Shaping a minibinder against a CBS domain-containing protein

The binder covers a surface of a Streptosporangiaceae CBS domain-containing protein made up of an exposed strand edge, an adjoining helix and nearby loops. In the starting design, an 85-residue minibinder, one strand pairs with that edge while helices lie alongside. All structures and binding effects here are computed, and none of the binders has been made or assayed.

Target: MQVKDVMGTVAIAVRQNASFAELVATMRRFKVGAVAVIDADRRPVGVVSEDDLLLKEIGDHRHGAALLQSRKRREEQHKAAGAFAGQIMTSPAITVTAGTPVREAARLMHAHRIKQLPVIDAMTGKIVGTVHQGDLLKIFQ

Starting binder: QDLEDAIRKVIDLFKELLRLIERYSKAKDGDDARWYEEEIEKAFERLAKILEENNLKLIIIVLENGGIQFIVPNLNDQEFRERRR

A model of the two together, with the target as the first chain:
């Protein structure tokens, strides 16, 4: 059983310069909890999940409490640096190919604590889809 | 023929989806916004069903300026079934 046998029908991707607001709107519009981030050549460079957006917000709050002397500078950097997919995403992307065994995809998801993997063409590195943890669980029945 | 017909249906539904999204953005302050949201969900579900029935995958890329592009990637099983060479 290979990734190509179970991978999702529709995959949603954004470019690295997608804003925080565009990420939220995209996830709500297409009813997805995560999106792939791709470069101009359609190669995955990361994944943004709803959890990444929340953890980024929580992490910024805790970081500020630890270093009070540079609070203003950190807020300006977070506002500018945390505004786009390229800065928010989990990177580098953990990817699989269409021929990857389902057990290996599941192992990668567990090991990296992620629920979605971009699927790439092994020769070009270009995205050809995504596989979600739920897709794998359906098969184990 | 089957694959070409399915791709044409996918393109048509994707065009309809784009039109609905545009109408939705224009109706933000109106009572119609919820109706367009529901129609968008229906269009997306129908698109996914056609893709599944034809063993196709779709990548939707959200571009700068709010543009949307789609790609039907060239998967091995679909390519082999259409190409004998």
């Amino acid at each position: 059983m290979q990734v190509k046998d179970v991978m999702g029908t529709v995959a949603i991707a954004v470019r690295q310069n997608a804003s925080f607001a565009e990420l939220v709107a995209t996830m709500r519009r297409f009813k997805v909890g995560a999106v792939a981030v791709i470069d101009a050549d359609r190669r995955p460079v990361g994944v943004v999940s709803e959890d990444d957006l929340l953890l980024k917000e929580i992490g910024d709050h805790r970081h500020g409490a630890a270093l009070l002397q540079s609070r203003k500078r950190r807020e300006e950097q977070h506002k500018a640096a945390g505004a786009f997919a390229g800065q928010i995403m989990t990177s580098p992307a953990i990817t699989v190919t269409a021929g990857t065994p389902v057990r290996e995809a599941a192992r990668l998801m567990h090991a990296h604590r992620i629920k979605q993997l971009p699927v790439i063409d092994a020769m070009t590195g270009k995205i050809v889809g995504t596989v979600h943890q739920g897709d794998l669980l359906k098969i184990f029945q | 023929q089957d694959l070409e017909d399915a791709i044409r249906k996918v393109i048509d539904l994707f065009k309809e989806l784009l039109r609905l999204i545009e109408r939705y953005s224009k109706a933000k302050d109106g009572d119609d916004a919820r109706w367009y949201e529901e129609e968008i969900e229906k269009a997306f579900e129908r698109l996914a069903k056609i893709l599944e029935e034809n063993n196709l995958k779709l990548i939707i890329i959200v571009l700068e300026n709010g543009g949307i592009q789609f790609i039907v990637p060239n998967l091995n099983d679909q390519e082999f079934r259409e190409r004998r060479r």

Each variant is compared with the template, the best design up to that point.

Tyr24Lys with Phe44Tyr leaves predicted affinity about the same. Position 24, in the binder's first helix, has no steady target contact as either residue. In the second helix, Phe44 rests on target Val10 and Phe30, whereas the more polar tyrosine only grazes Phe30. A new salt bridge from binder Asp77 to target Lys126 may compensate.

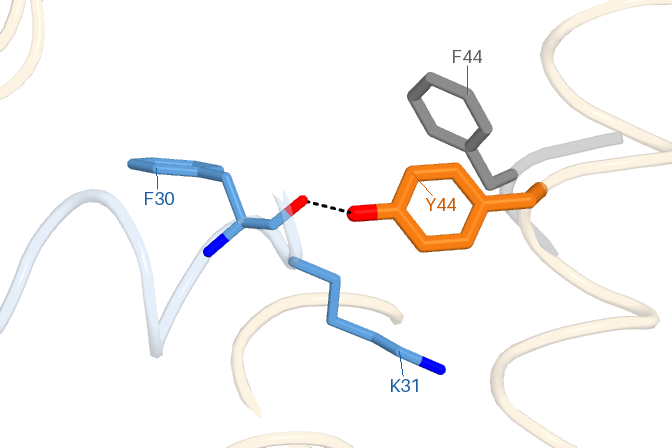
Phe44Tyr near target Phe30 and Lys31, with the old binder overlaid on the new pose; the old side chain is gray, the new one orange and the target's residues blue. The close-ups each come from a single predicted structure, whose polar contacts are dashed; the text follows the consensus of the predictions, so the two can differ.

Arg34Ala is predicted to have little effect on binding. Neither side chain at this second-helix position holds a contact with the target, so the lost charge appears dispensable.

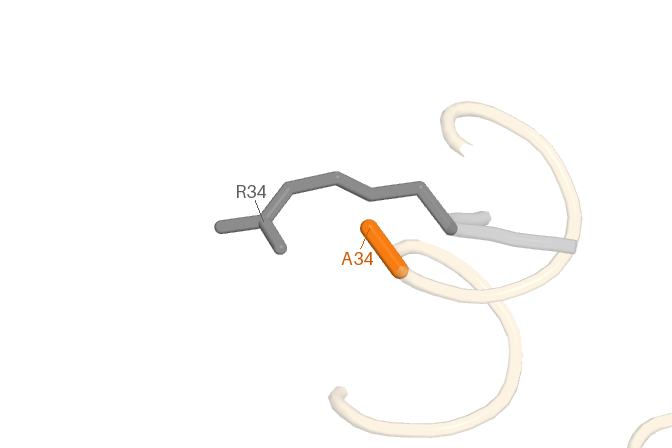
Arg34Ala, with no target residue near enough to draw.

With Leu58Asn and Ile60Val, predicted affinity falls sharply, and the binder can no longer be placed reliably. In the template, these strand residues hydrogen-bond through their backbones to target Thr9, Ala11 and Ala13, while their side chains cover Val10, Ile12 and Phe30. Less hydrophobic bulk probably undermines the pairing, though neither change is isolated.

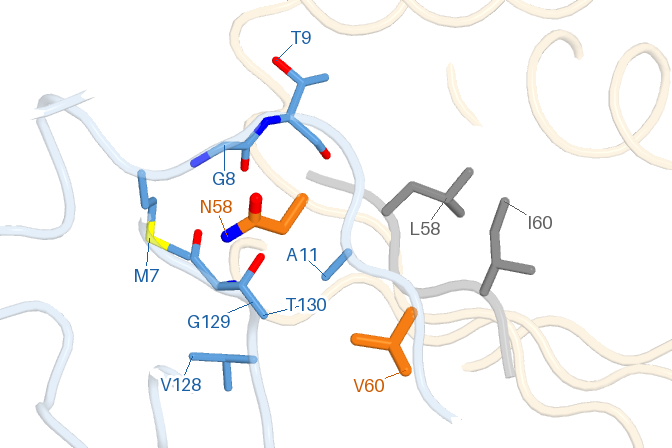
Leu58Asn and Ile60Val, laid onto the template's pose, near target Met7 to Thr9, Ala11 and Val128 to Thr130.

Val62Pro makes binding about as likely as before, by the model. Proline lacks an amide hydrogen, and the strand's backbone bond to target Ala13 disappears, as does the contact of binder Ile61 with target Arg42. The ring only brushes Ile12 to Val14, Thr26 and Phe30, so this end of the pairing seems forgiving.

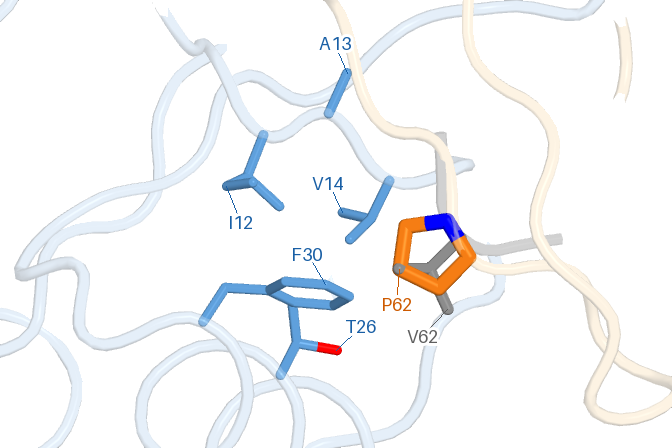
Val62Pro beside target Ile12, Ala13, Val14, Thr26 and Phe30.

Predicted affinity holds steady with Ile40Val. This second-helix residue is peripheral, skimming target Arg29 as isoleucine and Lys31 as valine.

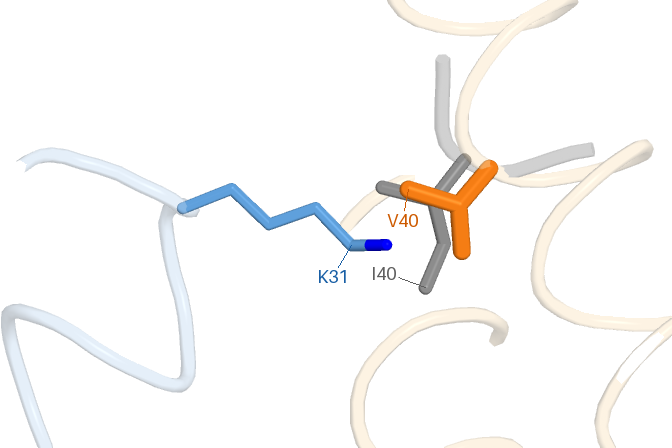
Ile40Val near target Lys31, with the old binder overlaid on the new pose.

Lys57His is predicted to boost binding, and the variant becomes the template. At the start of the binder's strand, histidine keeps lysine's packing against target Met7 and Thr9 but gives up its hydrogen bond to the Met7 backbone. Binder Leu75 now also reaches Met7, suggesting that a more compact residue lets this corner close up.

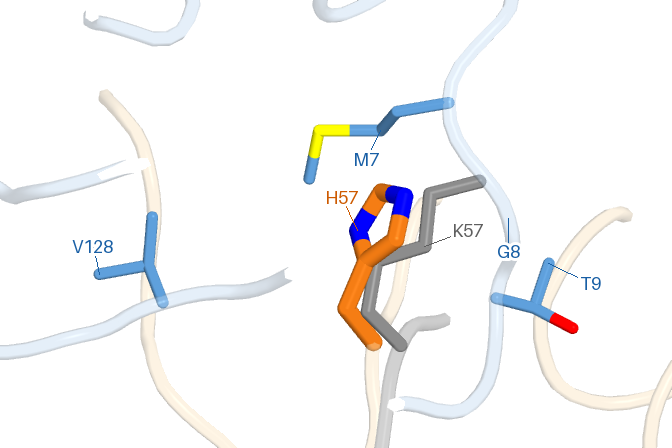
Lys57His among target Met7, Gly8, Thr9 and Val128.

Together, Glu37Arg, Ala48Val and Glu64Trp are predicted to diminish binding greatly. The binder adopts a different pose, losing Glu37's salt bridge to target Lys31, Ala48's light touch on Thr9 and Glu64's hydrogen bond to Asn17. None of the replacements finds a steady partner. Placing arginine opposite a lysine is a plausible cause, but the effects cannot be separated.

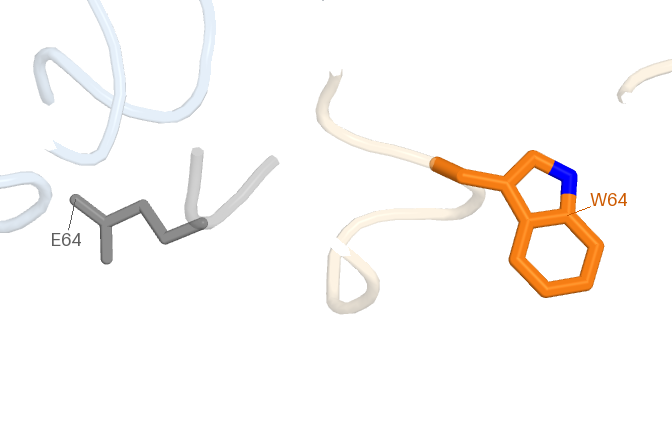
Glu64Trp, with the old binder overlaid on the new pose and no target residue near enough to draw.

Predicted affinity rises with Ile21Gln and Glu64Lys, and both are carried forward. In the first helix, Ile21 lies against target Arg29 and Phe30; glutamine stays against Arg29 and hydrogen-bonds to its side chain and backbone. At the strand's far end, Lys64 bonds to the backbone of target Asn17 and forms a salt bridge with Glu22, which glutamate could not do. Binder Phe14 also meets target Phe30, and Phe44 meets Lys31. Either polar match could account for the gain.

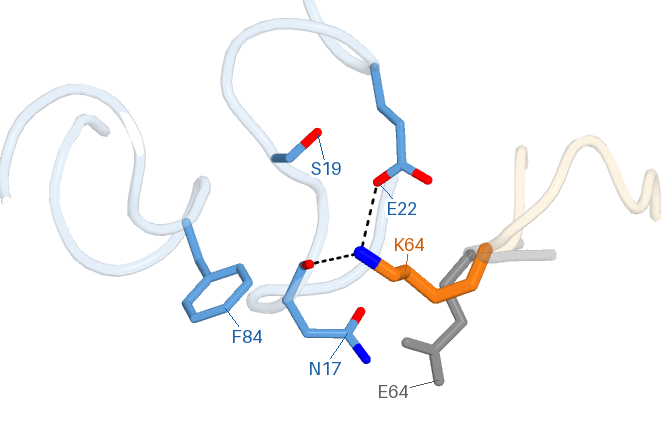
Glu64Lys near target Asn17, Ser19, Glu22 and Phe84.

The combination of His57Phe, Asp77Phe and Glu82Asp is less likely to bind, by the model. In the current template His57 hydrogen-bonds to the backbone of target Gly8; phenylalanine can only lie against Met7, Gly8 and Thr9. In the third helix, Phe77 removes a like-charge approach to target Asp121 but gains no partner, and position 82 stays out of contact. Binder Phe44 and Ile68 also lose their hold on target Lys31 and Phe30, respectively.

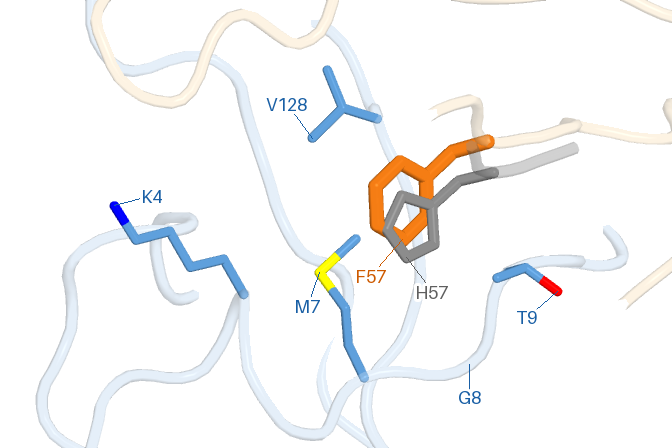
His57Phe near target Lys4, Met7, Gly8, Thr9 and Val128.

Asn65Gly barely moves predicted affinity. In this binder loop, a backbone hydrogen bond to target Glu22 replaces asparagine's faint contact, while Lys64 stops packing against that glutamate, apparently an even trade.

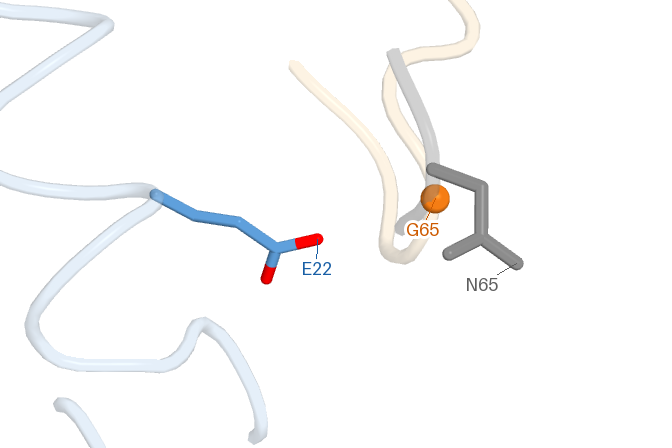
Asn65Gly beside target Glu22.

Glu41Gln is predicted to diminish binding. The second-helix glutamate only just reaches target Lys31, and neutral glutamine has no steady contact; the Phe44 and Ile68 contacts with Lys31 and Phe30 lapse again. Attraction between opposite charges may help seat this helix even without a salt bridge.

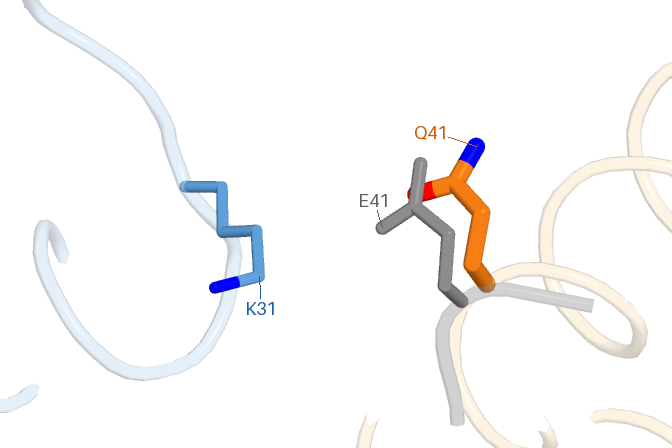
Glu41Gln near target Lys31.

Predicted affinity falls with His57Tyr. Like phenylalanine, tyrosine covers target Met7, Gly8 and Thr9 without bonding to Gly8, and the same Phe44 and Ile68 contacts go. Because this change comes alone, it is better evidence that a larger aromatic ring suits the corner poorly.

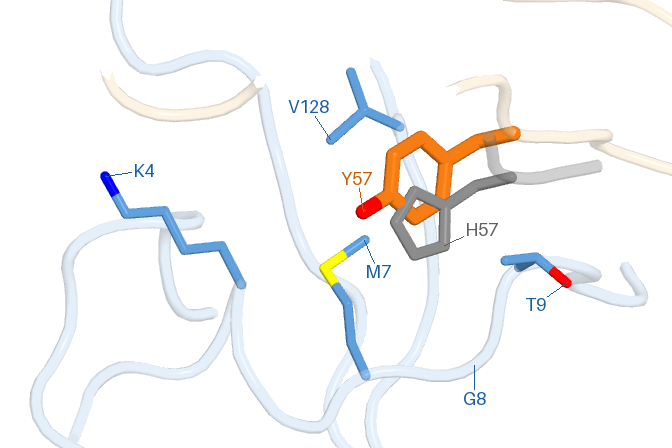
His57Tyr near target Lys4, Met7, Gly8, Thr9 and Val128.

Phe14Trp makes the binder less likely to bind, by the model. The first-helix phenylalanine touches target Phe30, but tryptophan does not. Although binder Glu41 settles against Lys31, Gln21 loses its bond to the Arg29 backbone, and Phe44 loses Lys31 and Ile68 loses Phe30. The bulkier ring probably disturbs the fit along the target's helix.

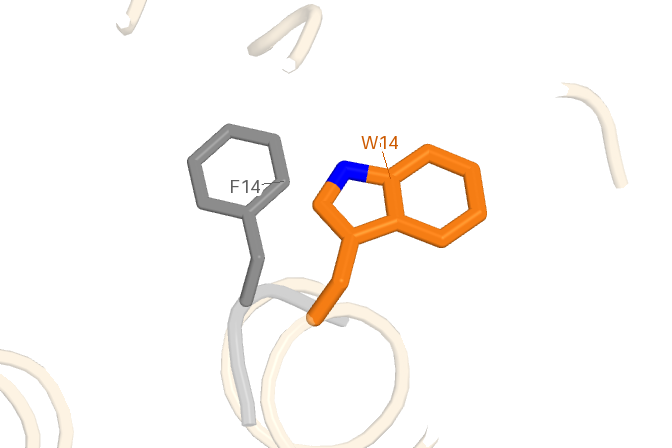
Phe14Trp, with the old binder overlaid on the new pose and no target residue near enough to draw.

Pairing Gln21Leu with Phe44Tyr is predicted to diminish binding. Leucine still lies against target Arg29 but cannot form glutamine's hydrogen bonds, and Tyr44 exchanges packing on Phe30 and Lys31 for a glancing contact with Val10. The earlier variant containing Tyr44 was neutral, which points tentatively to the loss of glutamine.

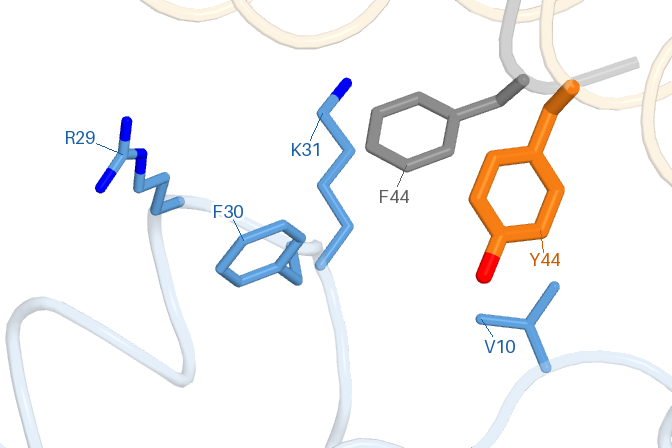
Phe44Tyr near target Val10, Arg29, Phe30 and Lys31.

Ile60Trp with Ile61Met brings a large fall in predicted affinity and leaves no dependable pose. The template's Ile60 sits against target Val10, Ile12 and Phe30, while Ile61, on the strand's opposite face, meets Ile38 and Arg42. Both replacements lack the β-branching that favors strands, and tryptophan may be too large for the site.

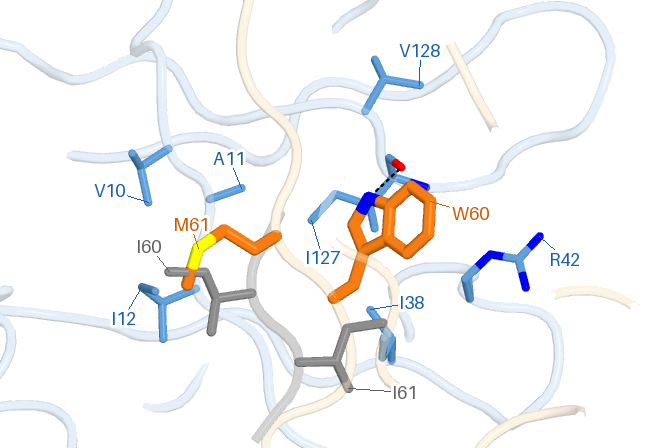
Ile60Trp and Ile61Met near target Val10 to Ile12, Ile38, Arg42, Ile127 and Val128.

Glu41Asp, His57Val and Ile59Val together are predicted to boost binding, and all are kept. Asp41 turns a marginal contact with target Lys31 into a salt bridge. Val57 forgoes the Gly8 hydrogen bond and lightly touches Met7 to Thr9, Val128 and Gly129, while Val59 retains Val128 but releases Ile127. Smaller strand residues may let the third helix approach, since binder Leu75 gains target Lys4 and Gln78 bonds to Asp121. Binder Phe14 and Ile68 leave Phe30, and Ile60 leaves Val10, so the gain is a net effect attributable to no single change.

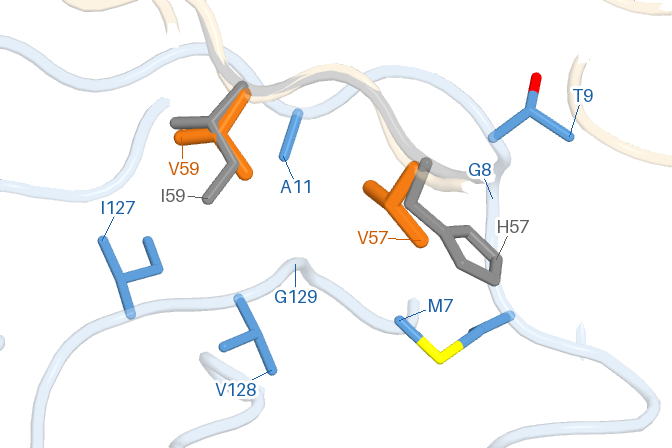
His57Val and Ile59Val near target Met7 to Thr9, Ala11 and Ile127 to Gly129.

This variant is the best design overall, with a confidently modelled interface and a predicted affinity far above that of the start. It carries Ile21Gln, Glu41Asp, Lys57Val, Ile59Val and Glu64Lys.

Final binder: QDLEDAIRKVIDLFKELLRLQERYSKAKDGDDARWYEEEIDKAFERLAKILEENNLVLVIIVLKNGGIQFIVPNLNDQEFRERRR

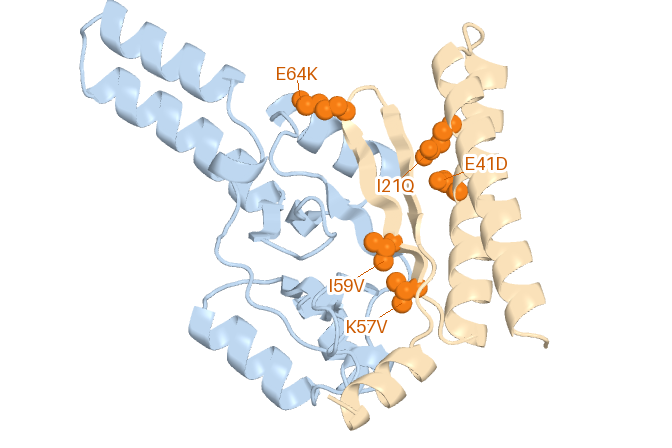
The final complex, with the target pale blue, the binder pale orange and side chains that differ from the start as orange spheres.

The predictions favor a binder whose strand pairs with target Thr9, Ala11 and Ala13, with medium-sized aliphatic side chains at binder positions 58, 60 and 61 and compact ones at 57 and 59. Binder Ile60 and Phe44 cover the hydrophobic patch around target Phe30. Around this core, the preferred designs offer polar complements: glutamine at 21 for target Arg29, an acid at 41 for Lys31, and lysine at 64 for Asn17 and Glu22. The third helix extends the final interface, with Glu79 meeting target Lys4 and Gln78 and Arg81 meeting Asp121, though these positions are never varied. The model disfavors larger aromatics at 14 and 57, loss of the negative charge facing Lys31, and paired changes that shrink or enlarge the center of the strand.